Student: The target is a nucleoprotein/polynucleotide-associated enzyme from Ectothiorhodospiraceae.

Target sequence: MSDSLRDQLLKSGLADEQSVKKTRSNKRKKRRRGETDTEQAAASEAAAQREADRRARDRTLNARRQEARQQQAEEQAARQMVIDREIGHDGDERFQFSHNGRIRPIRVSAAQRGDLAAGRLAIARTRGRYRLIPGDIVEFVQSRAPFLIAWSAADSGGADDEDDAYADFPVPDDLMW

Starting minibinder: DLEELLEILFKLIIAAYRKVQRFRRRVEHSGNEELKELAKKMDQAVFKAYMFYLELRREVKKLKRKAA

Tutor: All structures and outcomes here are computed, and none is confirmed by experiment.

Student: The first candidate is E7W/R25K/Y50M. On the binder's first helix, Glu7 and Arg25 form salt bridges with the target's Arg85 and Glu139. On its second, Tyr50 rests against target Ala77, Met81 and Phe140. Is this a stronger binder?

Tutor: No, it is predicted to be far weaker, with no reliable placement on the target. Tryptophan cannot form Glu7's salt bridge, but any of the mutations could be responsible.

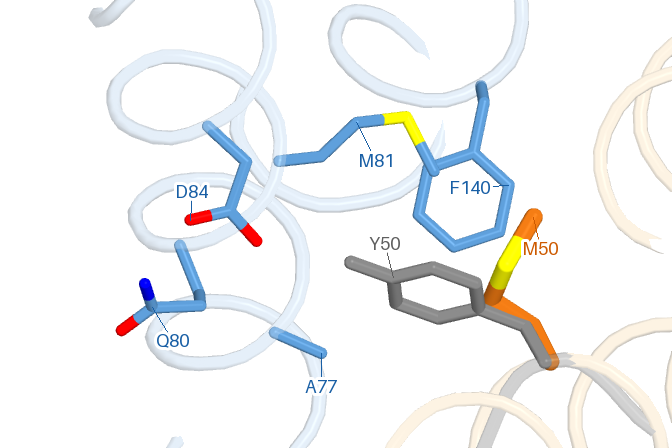
Y50M overlaid on the parent's pose near target Ala77, Met81 and Phe140, with the old side chain gray, the new one orange and target residues blue. Each close-up shows one of several predicted models, with close polar atoms joined by dashes; only those that persist from model to model count as bonds in the text.

Student: Binder Ile14 touches target Met81, Asp136 and Ile137, Phe47 lies against Glu74, Ala77, Phe140 and Arg144, and Leu54 grazes Asp84. What does I14M/F47H/L54I do to affinity?

Tutor: It sharply reduces predicted affinity, and the pose is uncertain. Two well-packed hydrophobic residues change together, so neither can be singled out.

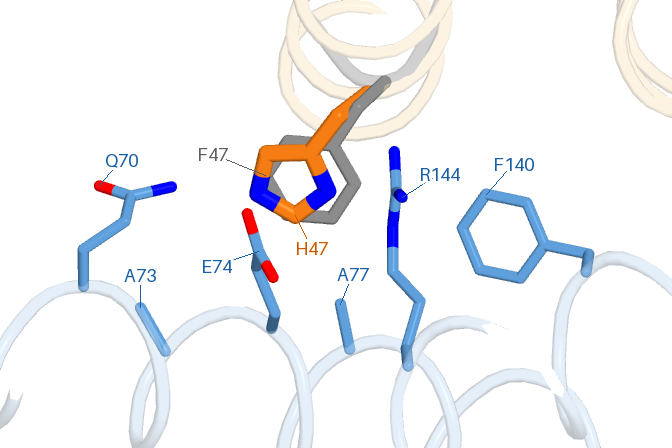
F47H overlaid on the parent's pose near target Glu74 and Phe140.

Student: F47T alone replaces that ring beside target Phe140 and Arg144. Up, down or flat?

Tutor: Far down in the prediction, with no dependable pose. In this parent sequence, threonine probably leaves too much of the ring's space empty.

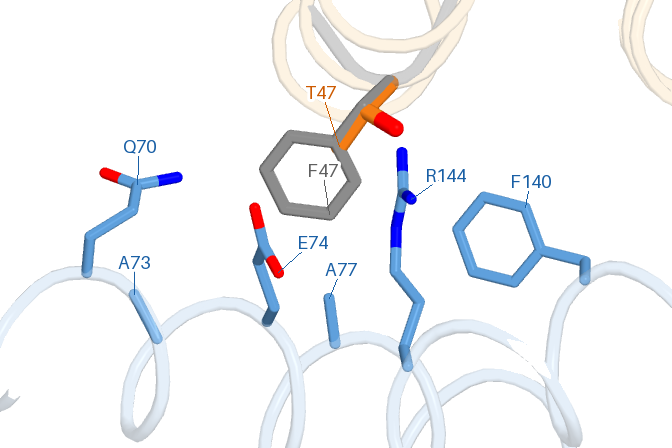
F47T overlaid on the parent's pose near target Ala77, Phe140 and Arg144.

Student: Binder Arg18, on the first helix, leans on target Asp136. I claim R18Y binds better. Agree?

Tutor: Disagree; it is predicted to be about equal. Tyr18 still touches Asp136 and hydrogen-bonds to the target backbone there and at Ile137. The binder shifts, gaining packing along its second helix but losing the salt bridges from its Glu7 and Lys11. These changes may cancel, and Arg18 stays.

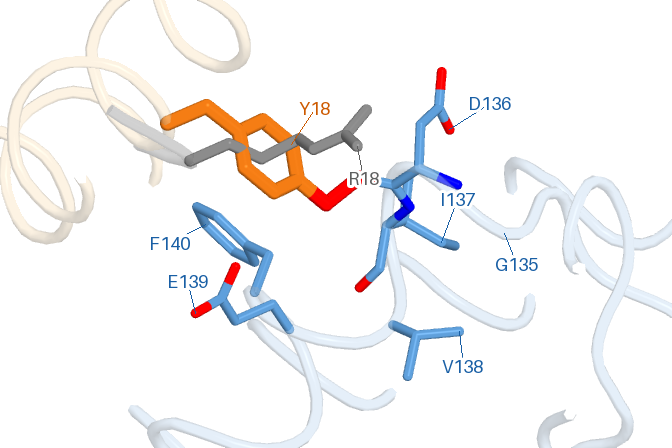
R18Y beside target Asp136 and Ile137.

Student: Binder Glu37 has no lasting target contact, while Phe47 and Tyr50 share target Ala77 and Phe140. What is the likely effect of E37R/F47T/Y50F?

Tutor: Likely a large loss in binding. In a shifted pose, Arg37 remains uninvolved, Thr47 touches target Glu74 and hydrogen-bonds to Arg144, and Phe50 keeps Met81 and Phe140. Neither reaches Ala77, so thinner packing may be the cost.

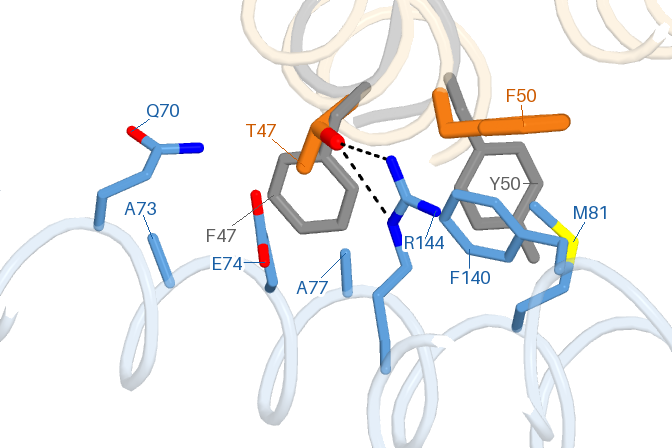
F47T and Y50F near target Glu74, Met81 and Phe140, with the old binder overlaid on the new pose.

Student: Binder Phe47 touches both Glu74 and Arg144 of the target. Is F47K stronger?

Tutor: No, far weaker by prediction, and without a credible pose. Lysine might pair with Glu74, but it would also put positive charge near Arg144 and remove a flat packing surface.

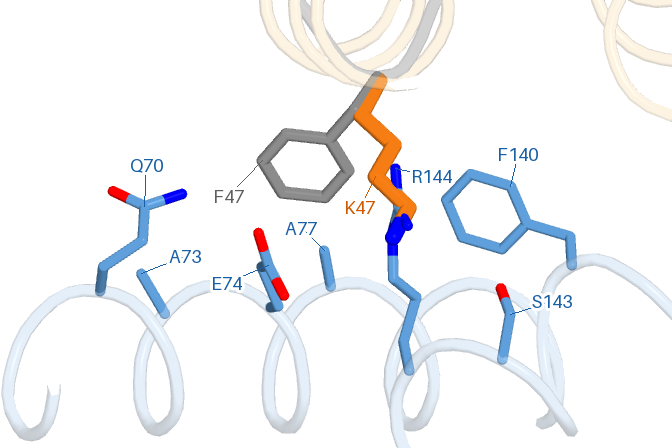
F47K overlaid on the parent's pose near target Glu74 and Arg144.

Student: What does F47A, at that same spot against target Ala77 and Phe140, do to affinity?

Tutor: It greatly reduces expected affinity, and no clear pose emerges. A methyl group presumably offers neither the ring's coverage nor any polar bond in exchange.

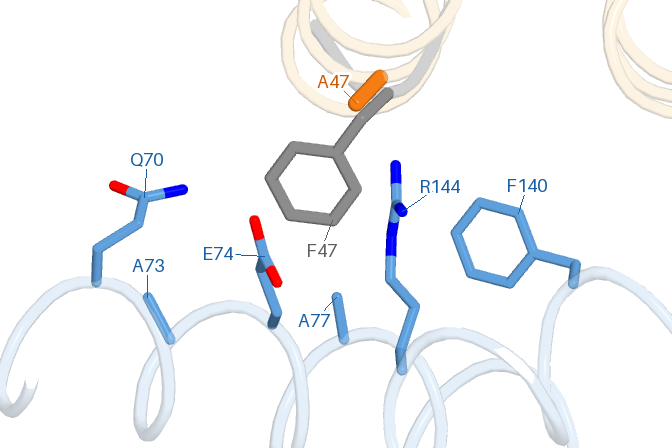
F47A overlaid on the parent's pose near target Ala77 and Phe140.

Student: Y50W enlarges the binder ring that meets target Ala77, Met81 and Phe140. Up, down or flat?

Tutor: Steeply down, as modelled, with the placement unresolved. The double ring may be too bulky for this patch.

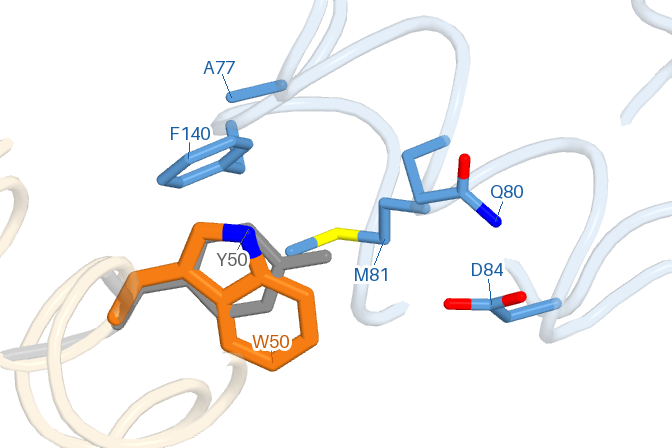
Y50W overlaid on the parent's pose near target Met81 and Phe140.

Student: Binder Asp43 holds target Arg144 through a salt bridge and a backbone hydrogen bond, while Phe47 and Tyr50 contact Phe140. Suppose I say D43N/F47L/Y50F binds better.

Tutor: I disagree; it is predicted to bind far worse and has no trustworthy pose. Asparagine lacks the charge for that bridge, though the other mutations may matter as much.

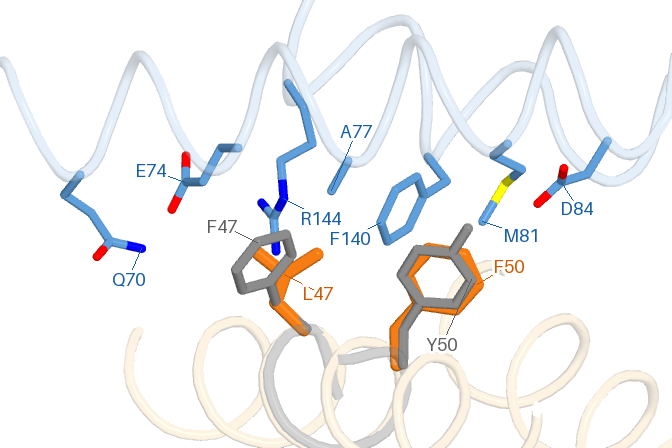
F47L and Y50F overlaid on the parent's pose near target Met81, Phe140 and Arg144.

Student: Binder Glu7 pairs with target Arg85, Phe10 nestles against Met81, Arg85 and Ile137, and Tyr50 also covers Met81. What is likely with E7Q/F10M/Y50H?

Tutor: Likely a heavy loss in binding, with no settled pose. A charge pair and the aromatic cover around Met81 change at once, so their costs cannot be separated.

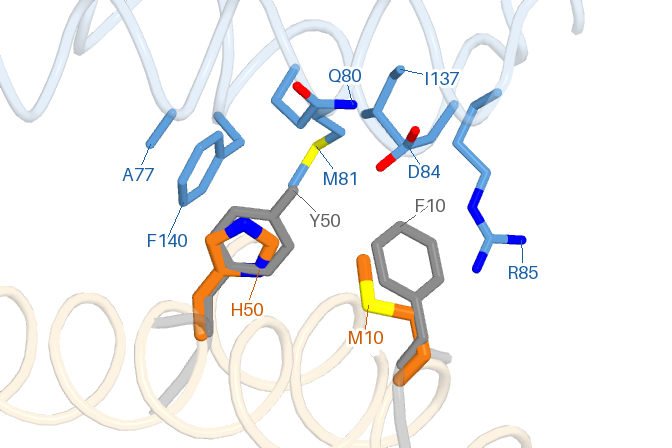
F10M and Y50H overlaid on the parent's pose near target Met81, Arg85 and Ile137.

Student: Leu54, on the binder's second helix, only brushes target Asp84. Is L54K stronger?

Tutor: No, it is computed to be far weaker, with no reliable pose, even though lysine could complement aspartate. Leucine's faint contact does not explain this.

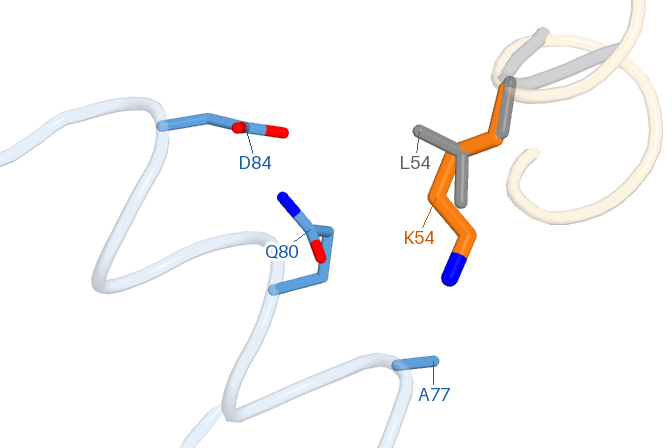
L54K overlaid on the parent's pose near target Asp84.

Student: Binder Ile14 and Tyr50 both touch target Met81. Tyr17 lies along Glu139 and Phe140 and hydrogen-bonds to Ser143. What does I14H/Y17V/Y50L do to affinity?

Tutor: It cuts predicted affinity severely and leaves the pose in doubt. A polar histidine may suit the spot by target Met81 and Ile137 poorly, but two rings disappear as well.

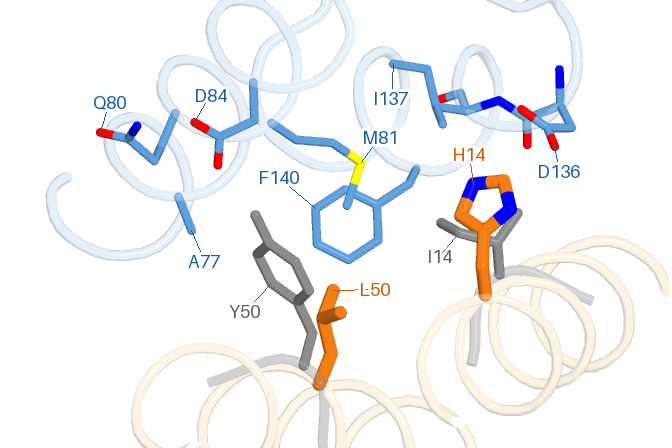
I14H and Y50L overlaid on the parent's pose near target Met81, Ile137 and Phe140.

Student: Binder Arg18 touches target Asp136, Arg25 pairs with Glu139, and Phe47 meets Phe140. Up, down or flat after R18M/R25K/F47H?

Tutor: Far down in the model, without a convincing pose. F47H is a suspect, given the single substitutions there, but it is not isolated.

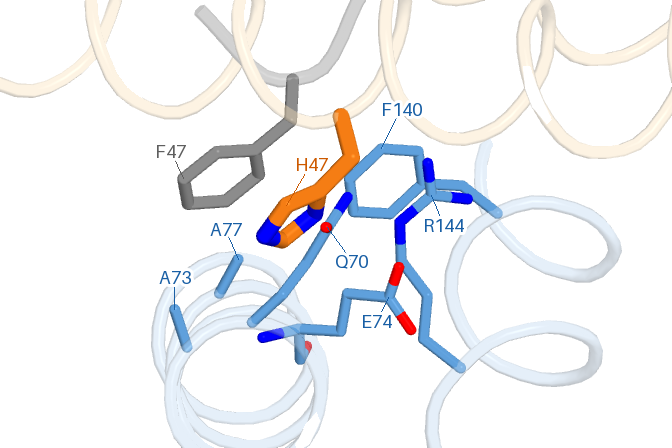
F47H near target Glu74, Phe140 and Arg144.

Student: Binder Ile14 and Tyr50 share target Met81, and Tyr17 bonds to Ser143. My claim is that I14L/Y17E/Y50F binds better.

Tutor: Disagree; predicted binding is worse. Glu17 trades that bond for a salt bridge with target Arg144, and Phe50 keeps tyrosine's packing partners. Leu14 loses Met81, however, and binder Asp43 sits near the similarly negative target Glu74. These costs may outweigh the new bridge.

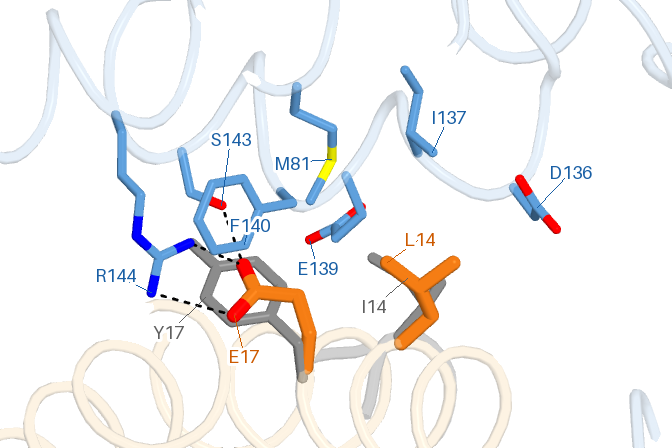
I14L and Y17E near target Met81, Ser143 and Arg144, with the old binder overlaid on the new pose.

Student: What is the likely effect of Y17R, replacing the binder ring beside target Glu139, Phe140 and Ser143?

Tutor: Likely a major loss in binding, and the placement is unclear. Despite the acidic Glu139, arginine may be repelled by the target's nearby Arg144.

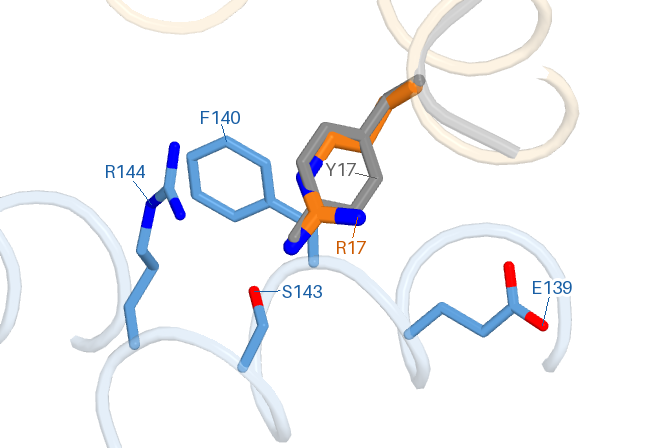
Y17R overlaid on the parent's pose near target Glu139 and Arg144.

Student: Y50V shrinks the binder side chain covering target Ala77, Met81 and Phe140. Is it stronger?

Tutor: No, it is predicted to be roughly equivalent. Val50 keeps only Phe140, but binder Leu54 now reaches Ala77 and Met81, perhaps compensating. That may also hint at why lysine suits position 54 poorly. The parent sequence stays unchanged.

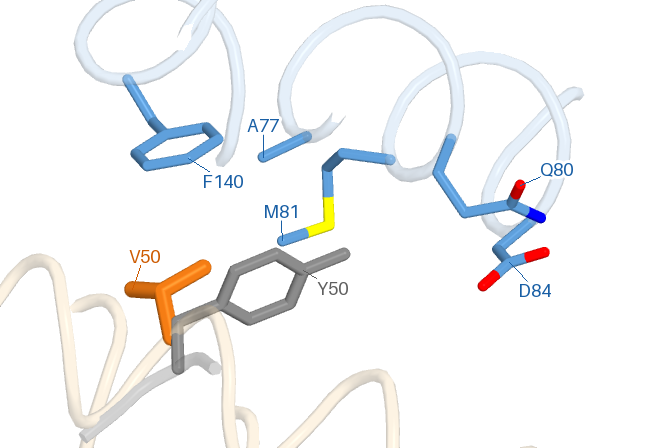
Y50V near target Ala77, Met81 and Phe140.

Student: Met51, on the binder's second helix, just skims target Ala77. What does M51F do to affinity?

Tutor: It raises predicted affinity. Phe51 lies against target Ala73, Glu74 and Ala77, whose small alanines probably leave room for a ring. As the pose shifts, binder Phe47 gives up Ala77, Ile14 reaches Phe140, and Tyr50 hydrogen-bonds to the backbone of Ala77. This candidate becomes the parent sequence.

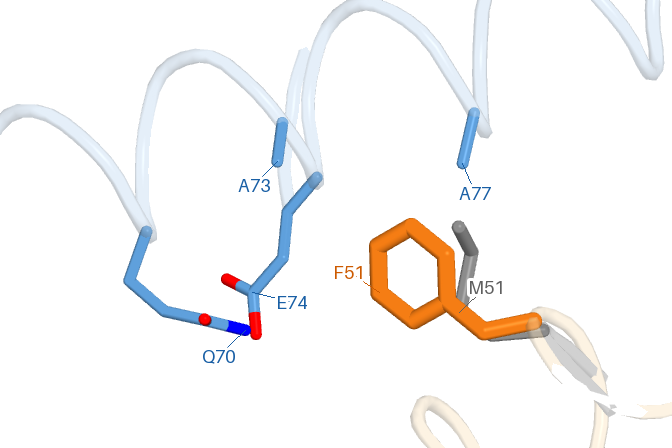
M51F near target Ala73, Glu74 and Ala77, with the old binder overlaid on the new pose.

Student: Now binder Ile14 touches target Met81, Asp136, Ile137 and Phe140, Tyr17 meets Glu139, Phe140 and Ser143, and Phe47 contacts Glu74, Phe140 and Arg144. Up, down or flat after I14L/Y17N/F47T?

Tutor: Up, by prediction, so these mutations are kept. Leu14 retains all its predecessor's partners except Phe140. Asn17 touches Phe140 and hydrogen-bonds to Arg144, Thr47 hydrogen-bonds to Glu74 and Arg144, and binder Gln21 packs against Glu139 and Ser143. With Phe51 covering Ala77, position 47 may be free to trade bulk for polar bonds, though no mutation can be credited alone.

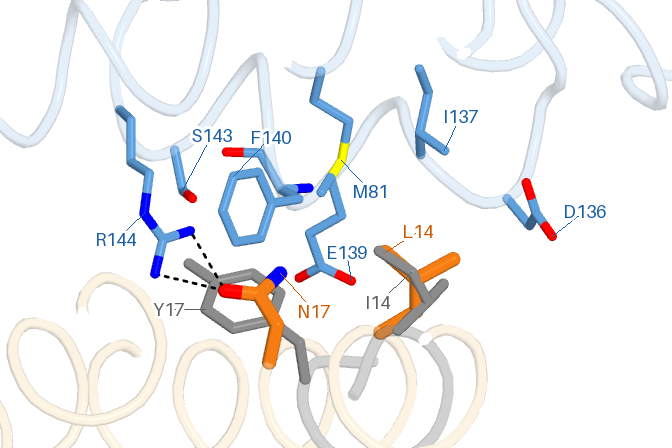
I14L and Y17N near target Met81, Phe140 and Arg144.

Student: Which design is best overall?

Tutor: The one carrying I14L/Y17N/F47T/M51F, predicted to bind far better than the start, with a confidently modelled interface.

Final sequence: DLEELLEILFKLILAANRKVQRFRRRVEHSGNEELKELAKKMDQAVTKAYFFYLELRREVKKLKRKAA

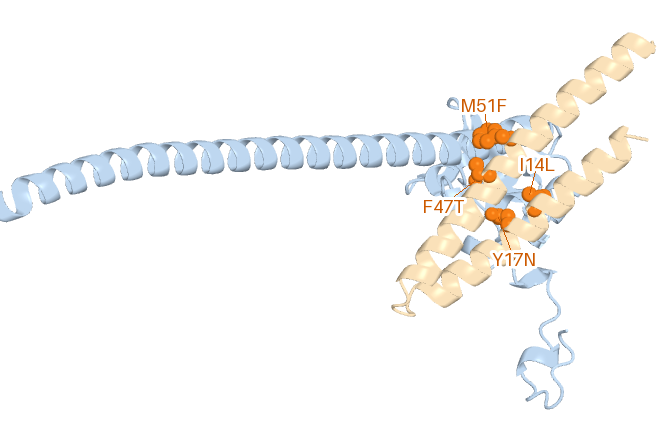
The final complex, with the target pale blue, the binder pale orange and the mutated side chains as orange spheres.

Student: What does this target want from a binder?

Tutor: The predictions favor hydrophobic cover over its Ala77, Met81, Ile137 and Phe140, supplied by binder Phe10, Leu14, Tyr50 and Phe51. Valine is tolerated at position 50 in the starting background, and the ring at 51 is the only gain isolated to one mutation.

Around that patch, the favored design pairs opposite charges: binder Glu7 with target Arg85, Lys11 with Asp136, Arg25 with Glu139, Asp43 with Arg144, and Arg57 with Asp84. Small neutral polar residues at 17 and 47 suit target Arg144, at least alongside Leu14 and Phe51.

The predictions disfavor positive charge at binder positions 17, 47 and 54, tryptophan at 50, and removing the ring at 47 before another residue covers target Ala77.